An isoleucine exposed on a helix, among lysine and arginine neighbours, marked the binding site on the target, a winged helix-turn-helix transcriptional regulator. The binder was a 71-residue minibinder that met this surface with its first and third helices. All structures and binding effects described here were inferred by computation, and none was observed experimentally.

Target: MEKRGVVEWIHQSKINQILVSFSVPKTPKQVEKEVRVRKLKMKPFVEKHLVKSLNPEAKKGRFYILTNKARKLLKLSNCKKVINKDWDLIGWIMASPKQRAVVSIVVDSTKRTSEEIRERASQLNPHLSRISTKGILKELISKGLIETEMIERKRYYWMSEKGRLILDNVGWVNENKK

Starting binder: MSREEEEIIAERLVFFILQILEDALYDGKITLEQVEKIIKQFEEYLKENGFTEVLEEVKDVKEDFEEVAKQ

A model of the two together, with the target as the first chain:
């Protein structure tokens, strides 16, 4: 009875489109855009064990993917072996336009001061302050995405090798690339 | 926990709170006087612990709050 109700529910046109969109890792906001729904609530899908979070401790920037149960019900192929990824970091970057703007500048691996980063990132997010830029850079260092060094009495920041590998592995697309 | 790790945690915490204070001041939810009292406590904490580079960063951005308050 309960299984039948779920089968009927997942074959409703919009619900089916949402679930199929989660066949690869996505945030609710990405699926909202793809399926043209607004204010997508994940609770019904999670409670029915149809999706799972890849970074459940994150309060923003959560990535979700279909469970094996959902794939069986939708008659989709099983996902290939999941490579270990730093989804918490990617989710954190995606949670804020300010964080995305700063990351978009540092990905070119050029060594820059915090003010040089702020100036360039403010073209992507005009409300980016000195305080926010410094705060974001300190978080990125803590998360291992960037490195920092004092050079001739100025502090420079740049993408770490670890950060480059993480972004490449999850297929992150720099928003300031056309 | 090493001293370097304590400094990194302190830097992150201080600047996380400064971002919150900046937004709250811009929104009119707190006063510049309230912000200045909190910043003074941060400066005292950073000085007491020898976190000199972060202390100078906090002193440098302190004036930004005055500009926000003029809005």
């Amino acid at each position: 009875m309960e299984k039948r109700g779920v089968v009927e529910w997942i074959h409703q046109s919009k619900i089916n489109q949402i679930l199929v969109s989660f066949s690869v890792p996505k945030t609710p906001k990405q699926v909202e855009k793809e399926v043209r729904v607004r204010k997508l609530k994940m609770k019904p899908f999670v409670e029915k064990h149809l999706v799972k979070s890849l970074n459940p401790e994150a309060k923003k920037g959560r990535f979700y993917i279909l469970t094996n149960k959902a794939r069986k019900l939708l008659k989709l192929s099983n996902c290939k072996k999941v490579i270990n990824k730093d989804w918490d970091l990617i989710g954190w970057i995606m949670a804020s336009p300010k964080q995305r703007a700063v990351v978009s500048i540092v990905v070119d691996s050029t060594k820059r001061t915090s003010e040089e980063i702020r100036e360039r990132a403010s073209q992507l997010n005009p409300h980016l302050s000195r305080i926010s830029t410094k705060g974001i850079l300190k978080e990125l260092i803590s998360k291992g995405l960037i490195e920092t060094e004092m050079i001739e009495r100025k502090r420079y920041y740049w993408m770490s090798e670890k950060g480059r590998l993480i972004l490449d592995n999850v297929g992150w697309v720099n928003e300031n690339k056309k | 926990m090493s001293r370097e790790e304590e400094e990194i945690i302190a830097e992150r915490l201080v600047f996380f709170i400064l971002q919150i204070l900046e937004d709250a001041l811009y929104d009119g939810k707190i006063t510049l006087e309230q912000v200045e009292k909190i910043i003074k406590q941060f400066e005292e904490y950073l000085k007491e612990n020898g976190f000199t580079e972060v202390l100078e960063e906090v002193k440098d951005v302190k004036e930004d709050f005055e500009e926000v308050a003029k809005q």

Each design was made from, and compared with, the best one so far, called the working design. Below, residues numbered up to 71 belong to the binder and higher numbers to the target.

## Design 1

Asp60→Val sent computed binding sharply down. In helix 3, Asp60 had formed a salt bridge and a backbone hydrogen bond with target Arg130. Valine has no charge and is a poorer helix former, either of which could explain why the complex was no longer reliably modelled.

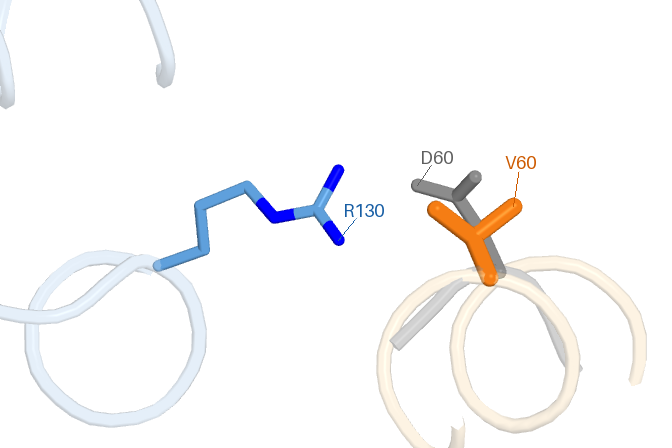
Asp60→Val beside Arg130, with the old side chain gray, the new one orange and target residues blue. Dashes in these pictures mark polar contacts in a single prediction; the text goes by what most predictions agree on, which may be fewer bonds.

## Design 2

Glu11→Phe + Leu18→Phe + Glu53→Gln was expected to reduce affinity greatly. Salt bridges had joined Glu11 to target Lys138 and Glu53 to Arg155, while Leu18 only grazed Ile131. The replacements removed both negative charges and added bulk to helix 1. No dependable binding mode emerged, and their effects could not be separated.

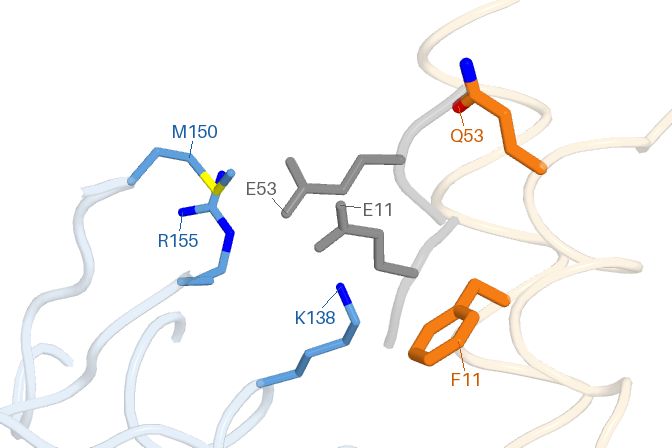
Glu11→Phe and Glu53→Gln with target Lys138, Met150 and Arg155.

## Design 3

With Gln19→Arg + Glu22→Gln + Phe65→Leu, computed binding went up, and this became the working design. All three positions stayed against target Ile131. Arg19 also kept the contact with Ser132, and Gln22 the hydrogen bond to Ser129, which evidently needed no charge. Binder Arg12 lost its packing against Lys138 and its hydrogen bond to Ser142. The contacts did not explain the gain or single out a replacement.

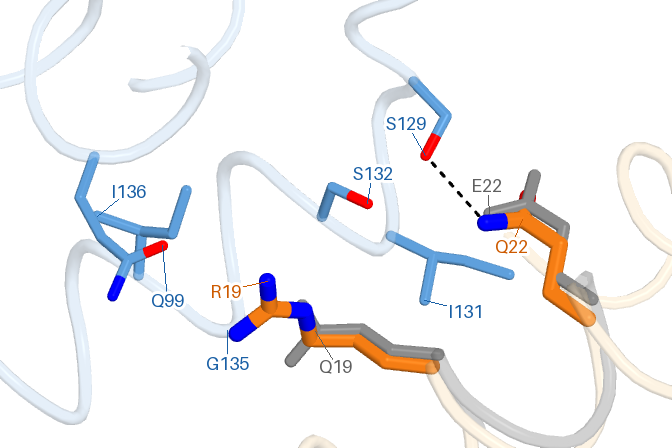
Gln19→Arg and Glu22→Gln near target Ser129, Ile131 and Ser132.

## Design 4

Computed binding went down steeply for Glu11→Gln + Arg12→Gln. These helix 1 neighbours had made salt bridges of opposite polarity, Glu11 with target Lys138 and Arg12 with Glu139. Glutamine can hydrogen-bond but cannot pair charges, which may be why the binder's placement became uncertain.

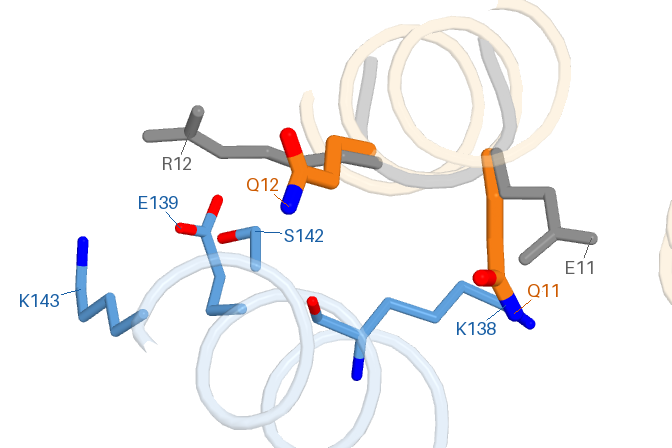
Glu11→Gln and Arg12→Gln laid onto the earlier pose, near target Lys138, Glu139 and Ser142.

## Design 5

Phe15→Trp + Arg19→Met was expected to reduce affinity severely. Phe15 had lain across target Ile131, Lys134, Gly135 and Lys138, with Arg19 a turn away against Ile131 and Ser132. Tryptophan may have been too large for that space, and methionine gave up a polar tip. Without a credible complex, neither explanation could be checked.

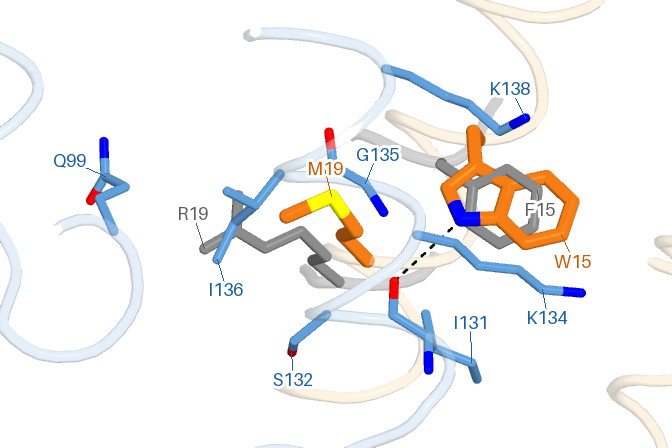
Phe15→Trp and Arg19→Met along target Ile131, Ser132, Lys134, Gly135 and Lys138.

## Design 6

For Phe16→Asp + Glu53→Ala, computed binding went far down. Phe16 had only brushed target Glu139, and an aspartate there could repel it. Alanine was also too short and uncharged to reproduce the packing and salt bridge of Glu53 with Arg155. Either might have caused the loss of a well-defined pose.

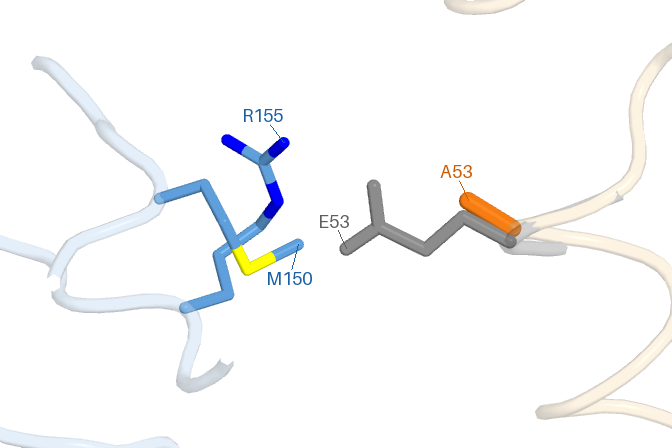
Glu53→Ala laid onto the earlier pose, beside target Met150 and Arg155.

## Design 7

Phe16→Arg was expected to enhance affinity and was carried into the working design. Where the ring had hardly reached target Glu139, arginine formed a salt bridge. Binder Arg12 gave up its own bridge to that glutamate, and Val61 gained packing against Arg130. The charge pair had thus changed hands, so the benefit may have come from a better overall fit.

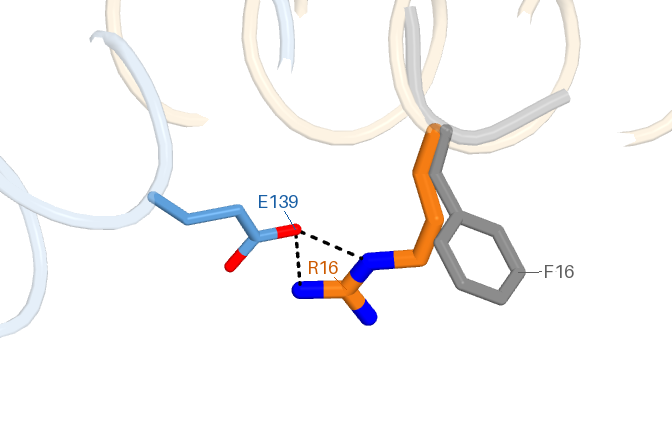
Phe16→Arg beside target Glu139.

## Design 8

Phe15→Asn + Arg16→Phe + Gln22→Leu brought computed binding down heavily, leaving the complex unresolved. The set removed the ring over target Gly135, the salt bridge to Glu139 and the hydrogen bond to Ser129. Phenylalanine at 16 had been tolerated earlier, so suspicion fell more on the other two, particularly the small, polar Asn15.

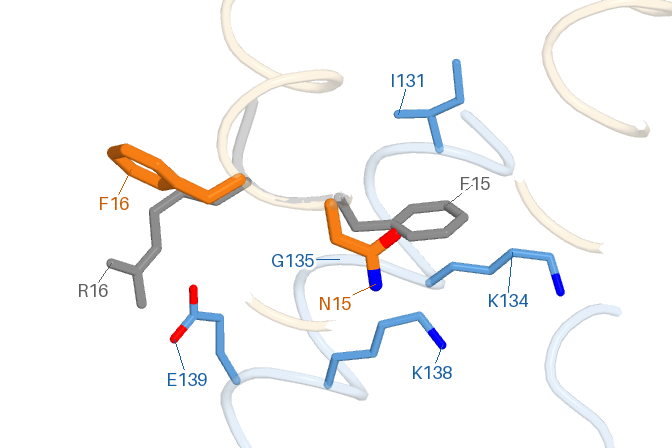
Phe15→Asn and Arg16→Phe laid onto the earlier pose, near target Ile131, Gly135, Lys138 and Glu139.

## Design 9

A large drop in computed binding followed Arg12→Tyr + Arg16→Asn + Asp64→Glu. Arg12 had rested against target Glu139 and Ser142, Arg16 had paired with Glu139, and Asp64 with Arg130. Glu64 kept its charge at greater length, but no arginine remained facing Glu139. That was a plausible cause, though the model was too uncertain to show it.

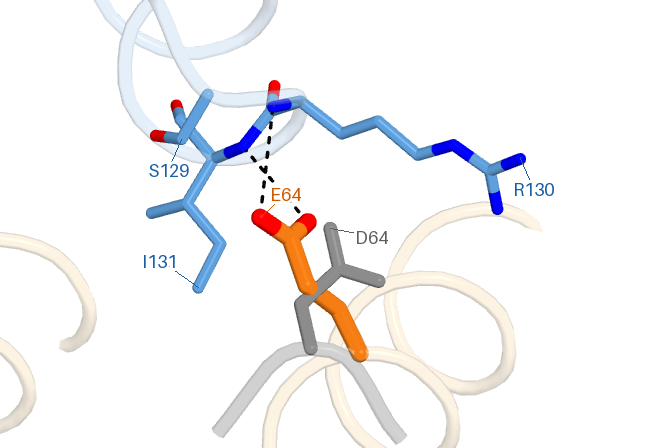
Asp64→Glu near target Ser129, Arg130 and Ile131.

## Design 10

Gln22→Leu + Val61→Gln was expected to reduce affinity substantially, and gave no trustworthy pose. Val61 had nestled against target Arg130, Ile131 and Lys134, where a longer, polar glutamine would probably fit poorly. Leucine, meanwhile, could not replace the hydrogen bond from Gln22 to Ser129.

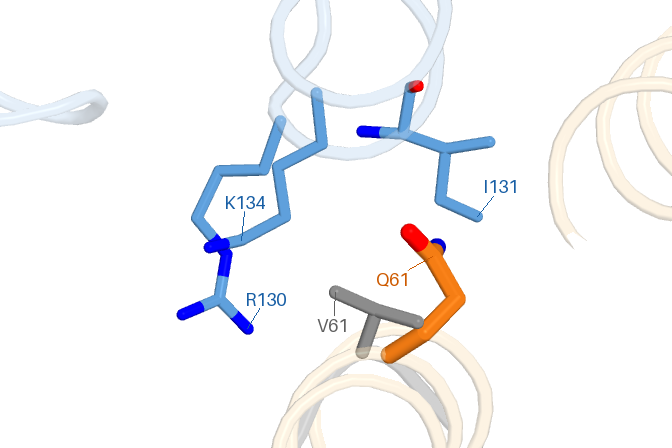
Val61→Gln laid onto the earlier pose, among target Arg130, Ile131 and Lys134.

## Design 11

Phe15→Met took computed binding a long way down. Methionine is hydrophobic too, yet the binder no longer settled convincingly on the target. As a lone replacement, it suggested that shape mattered: a flat ring can cover Gly135, which has no side chain, while touching Ile131 and the carbon stems of Lys134 and Lys138.

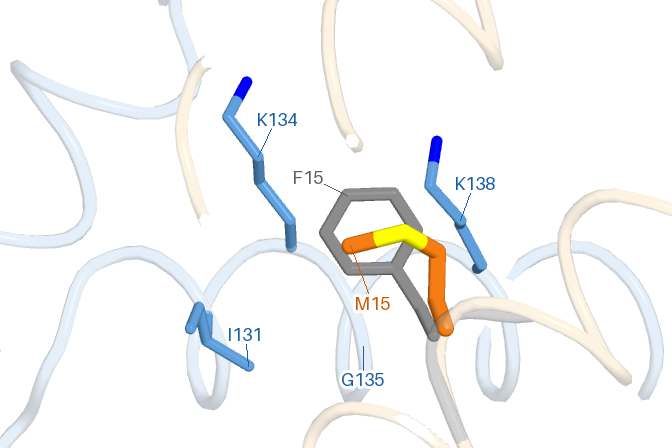
Phe15→Met laid onto the earlier pose, over target Ile131, Lys134, Gly135 and Lys138.

## Design 12

Under Glu11→Arg + Phe15→Lys + Glu57→Ile, computed binding went down drastically. Glu11 had paired with target Lys138, Glu57 with both Lys134 and Lys138, and Phe15 had packed against the same lysines. Removing the acids and the ring while adding positive charges probably made this patch repulsive, and no clear arrangement was found.

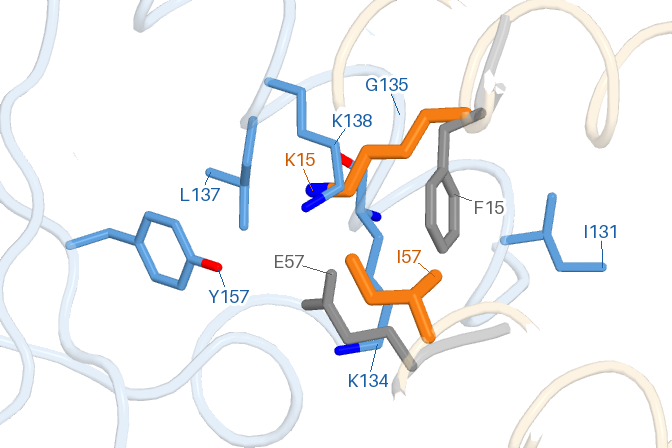
Phe15→Lys and Glu57→Ile laid onto the earlier pose, near target Lys134, Gly135 and Lys138.

## Design 13

Ile8→Met + Glu11→Ser raised computed binding, and both replacements entered the working design. Ile8 had made no lasting contact, whereas the longer methionine reached target Ile141, extending the hydrophobic interface along helix 1. Ser11 still packed against Lys138, with a hydrogen bond replacing the salt bridge, and binder Arg12 regained contact with that lysine. The credit could not be divided, but position 11 evidently did not require a charge.

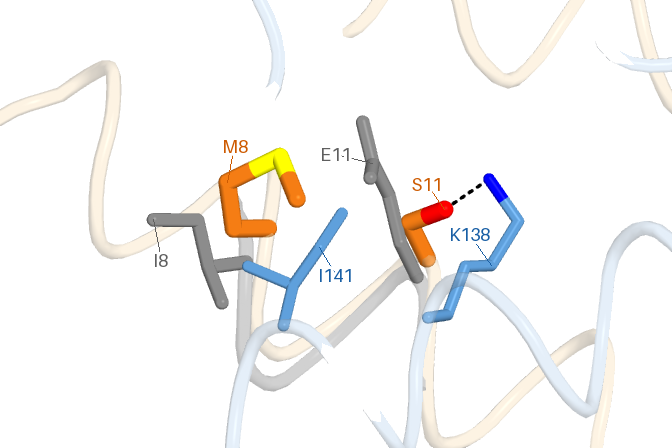
Ile8→Met and Glu11→Ser with target Lys138 and Ile141.

## Design 14

Ser11→Asp + Arg12→Gly was expected to reduce affinity by a wide margin. Asp11 restored a salt bridge to target Lys138, but Gly12 scarcely met the surface that Arg12 had covered across Lys138, Glu139 and Ser142. Binder Phe15 also lost contact with Ile131, and Val61 with Arg130. Glycine's missing side chain and its tendency to loosen helices offered the likelier explanation.

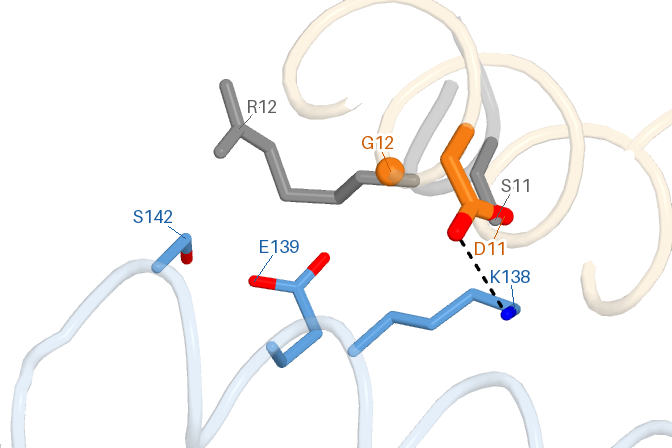
Ser11→Asp and Arg12→Gly near target Lys138, Glu139 and Ser142.

## Design 15

Arg16→Tyr left computed binding essentially level, and the working design kept arginine. Tyrosine made only glancing contact with target Glu139, but binder Arg12 resumed its salt bridge there while leaving Lys138. Either arginine could apparently supply the countercharge.

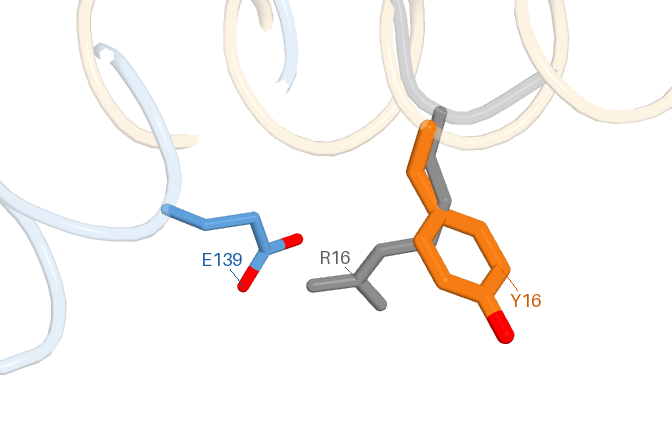
Arg16→Tyr beside target Glu139.

## Design 16

Computed binding went down markedly with Glu57→Leu + Glu63→Gly. Helix 3 lost the acid that had paired with target Lys134 and Lys138, along with one that had paired with Arg130. Weaker charge complementarity, perhaps compounded by a flexible glycine, could account for the unreliable pose.

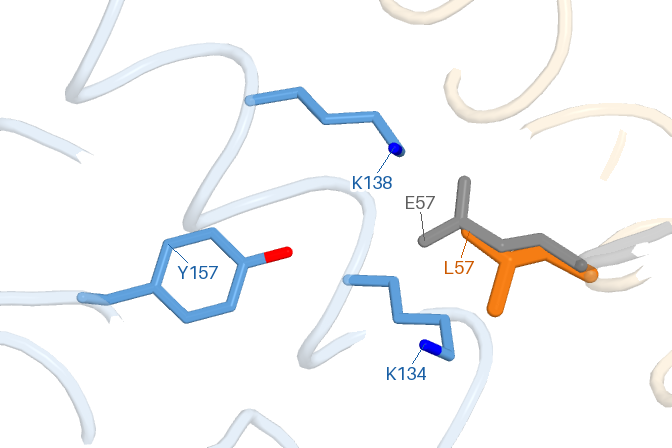
Glu57→Leu laid onto the earlier pose, near target Lys134, Lys138 and Tyr157.

## Design 17

Leu18→Gln was expected to reduce affinity strongly, with no convincing complex modelled. Leu18 had only skimmed target Ile131, so its interface contacts did not explain the result. It may have helped hold the binder's helices together, a role less suited to polar glutamine.

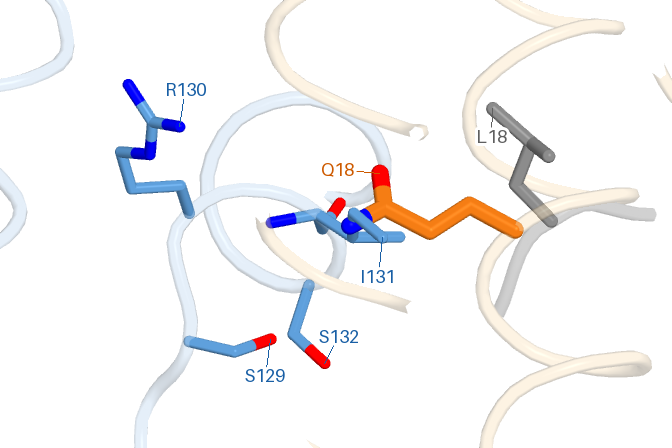
Leu18→Gln laid onto the earlier pose, near target Ser129, Arg130, Ile131 and Ser132.

## Design 18

With Gln22→Val, computed binding went down. Valine still packed against target Ile131 but could not hydrogen-bond to Ser129, and binder Glu63 lost its salt bridge to Arg130. A polar tip seemed useful here, consistent with the declines in both designs carrying Leu22.

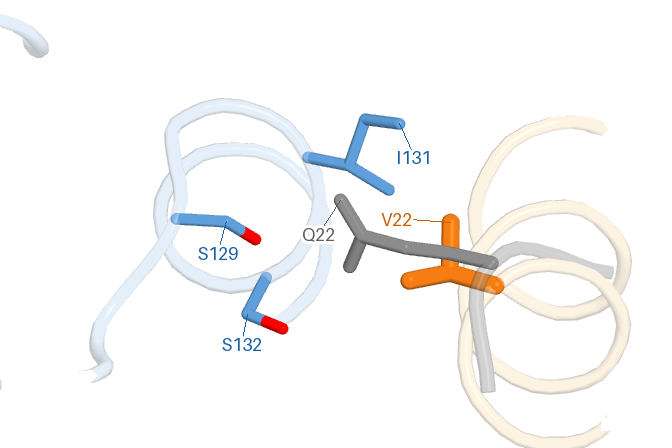
Gln22→Val near target Ser129, Ile131 and Ser132.

## What the target wanted

Design 13 was the best overall, carrying Ile8→Met + Glu11→Ser + Phe16→Arg + Gln19→Arg + Glu22→Gln + Phe65→Leu. Its computed binding was far above that of the starting binder, and its interface was predicted with confidence.

Final binder: MSREEEEMIASRLVFRILRILQDALYDGKITLEQVEKIIKQFEEYLKENGFTEVLEEVKDVKEDLEEVAKQ

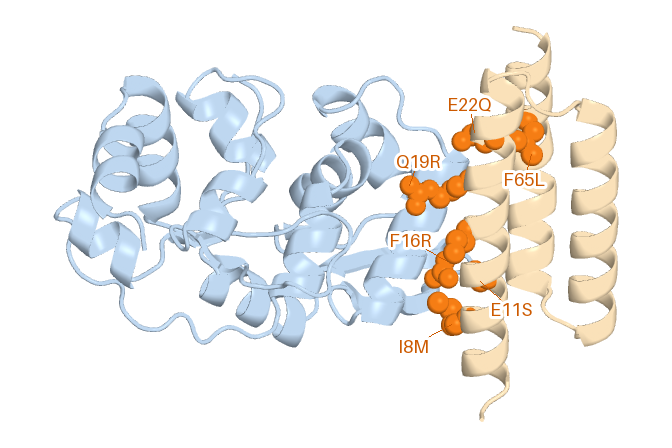
The whole final complex, with the target pale blue, the binder pale orange and side chains that differ from the start as orange spheres.

The predictions favored a hydrophobic centre around target Ile131, formed by binder Phe15, Val61 and Leu65 with Arg19 alongside, and accommodated Met8 against Ile141. On helix 3 they favored acids facing the target's positive charges: Asp60, Glu63 and Asp64 around Arg130, Glu57 at Lys134 and Lys138, and Glu53 at Arg155. Of these acids, only Asp60 was tested alone. On helix 1 they favored a hydrogen-bonding side chain at 22 for Ser129, a polar one such as serine at 11 for Lys138, and arginine within reach of Glu139, with position 12 less forgiving than 16.

The predictions argued most directly against methionine in place of Phe15, glutamine in place of Leu18, and valine in place of Asp60 or Gln22. Combined replacements added a more tentative warning against any other substitute for Phe15, a polar residue at 61, glycine in the contacting helices, and stripping helix 3 of its acids.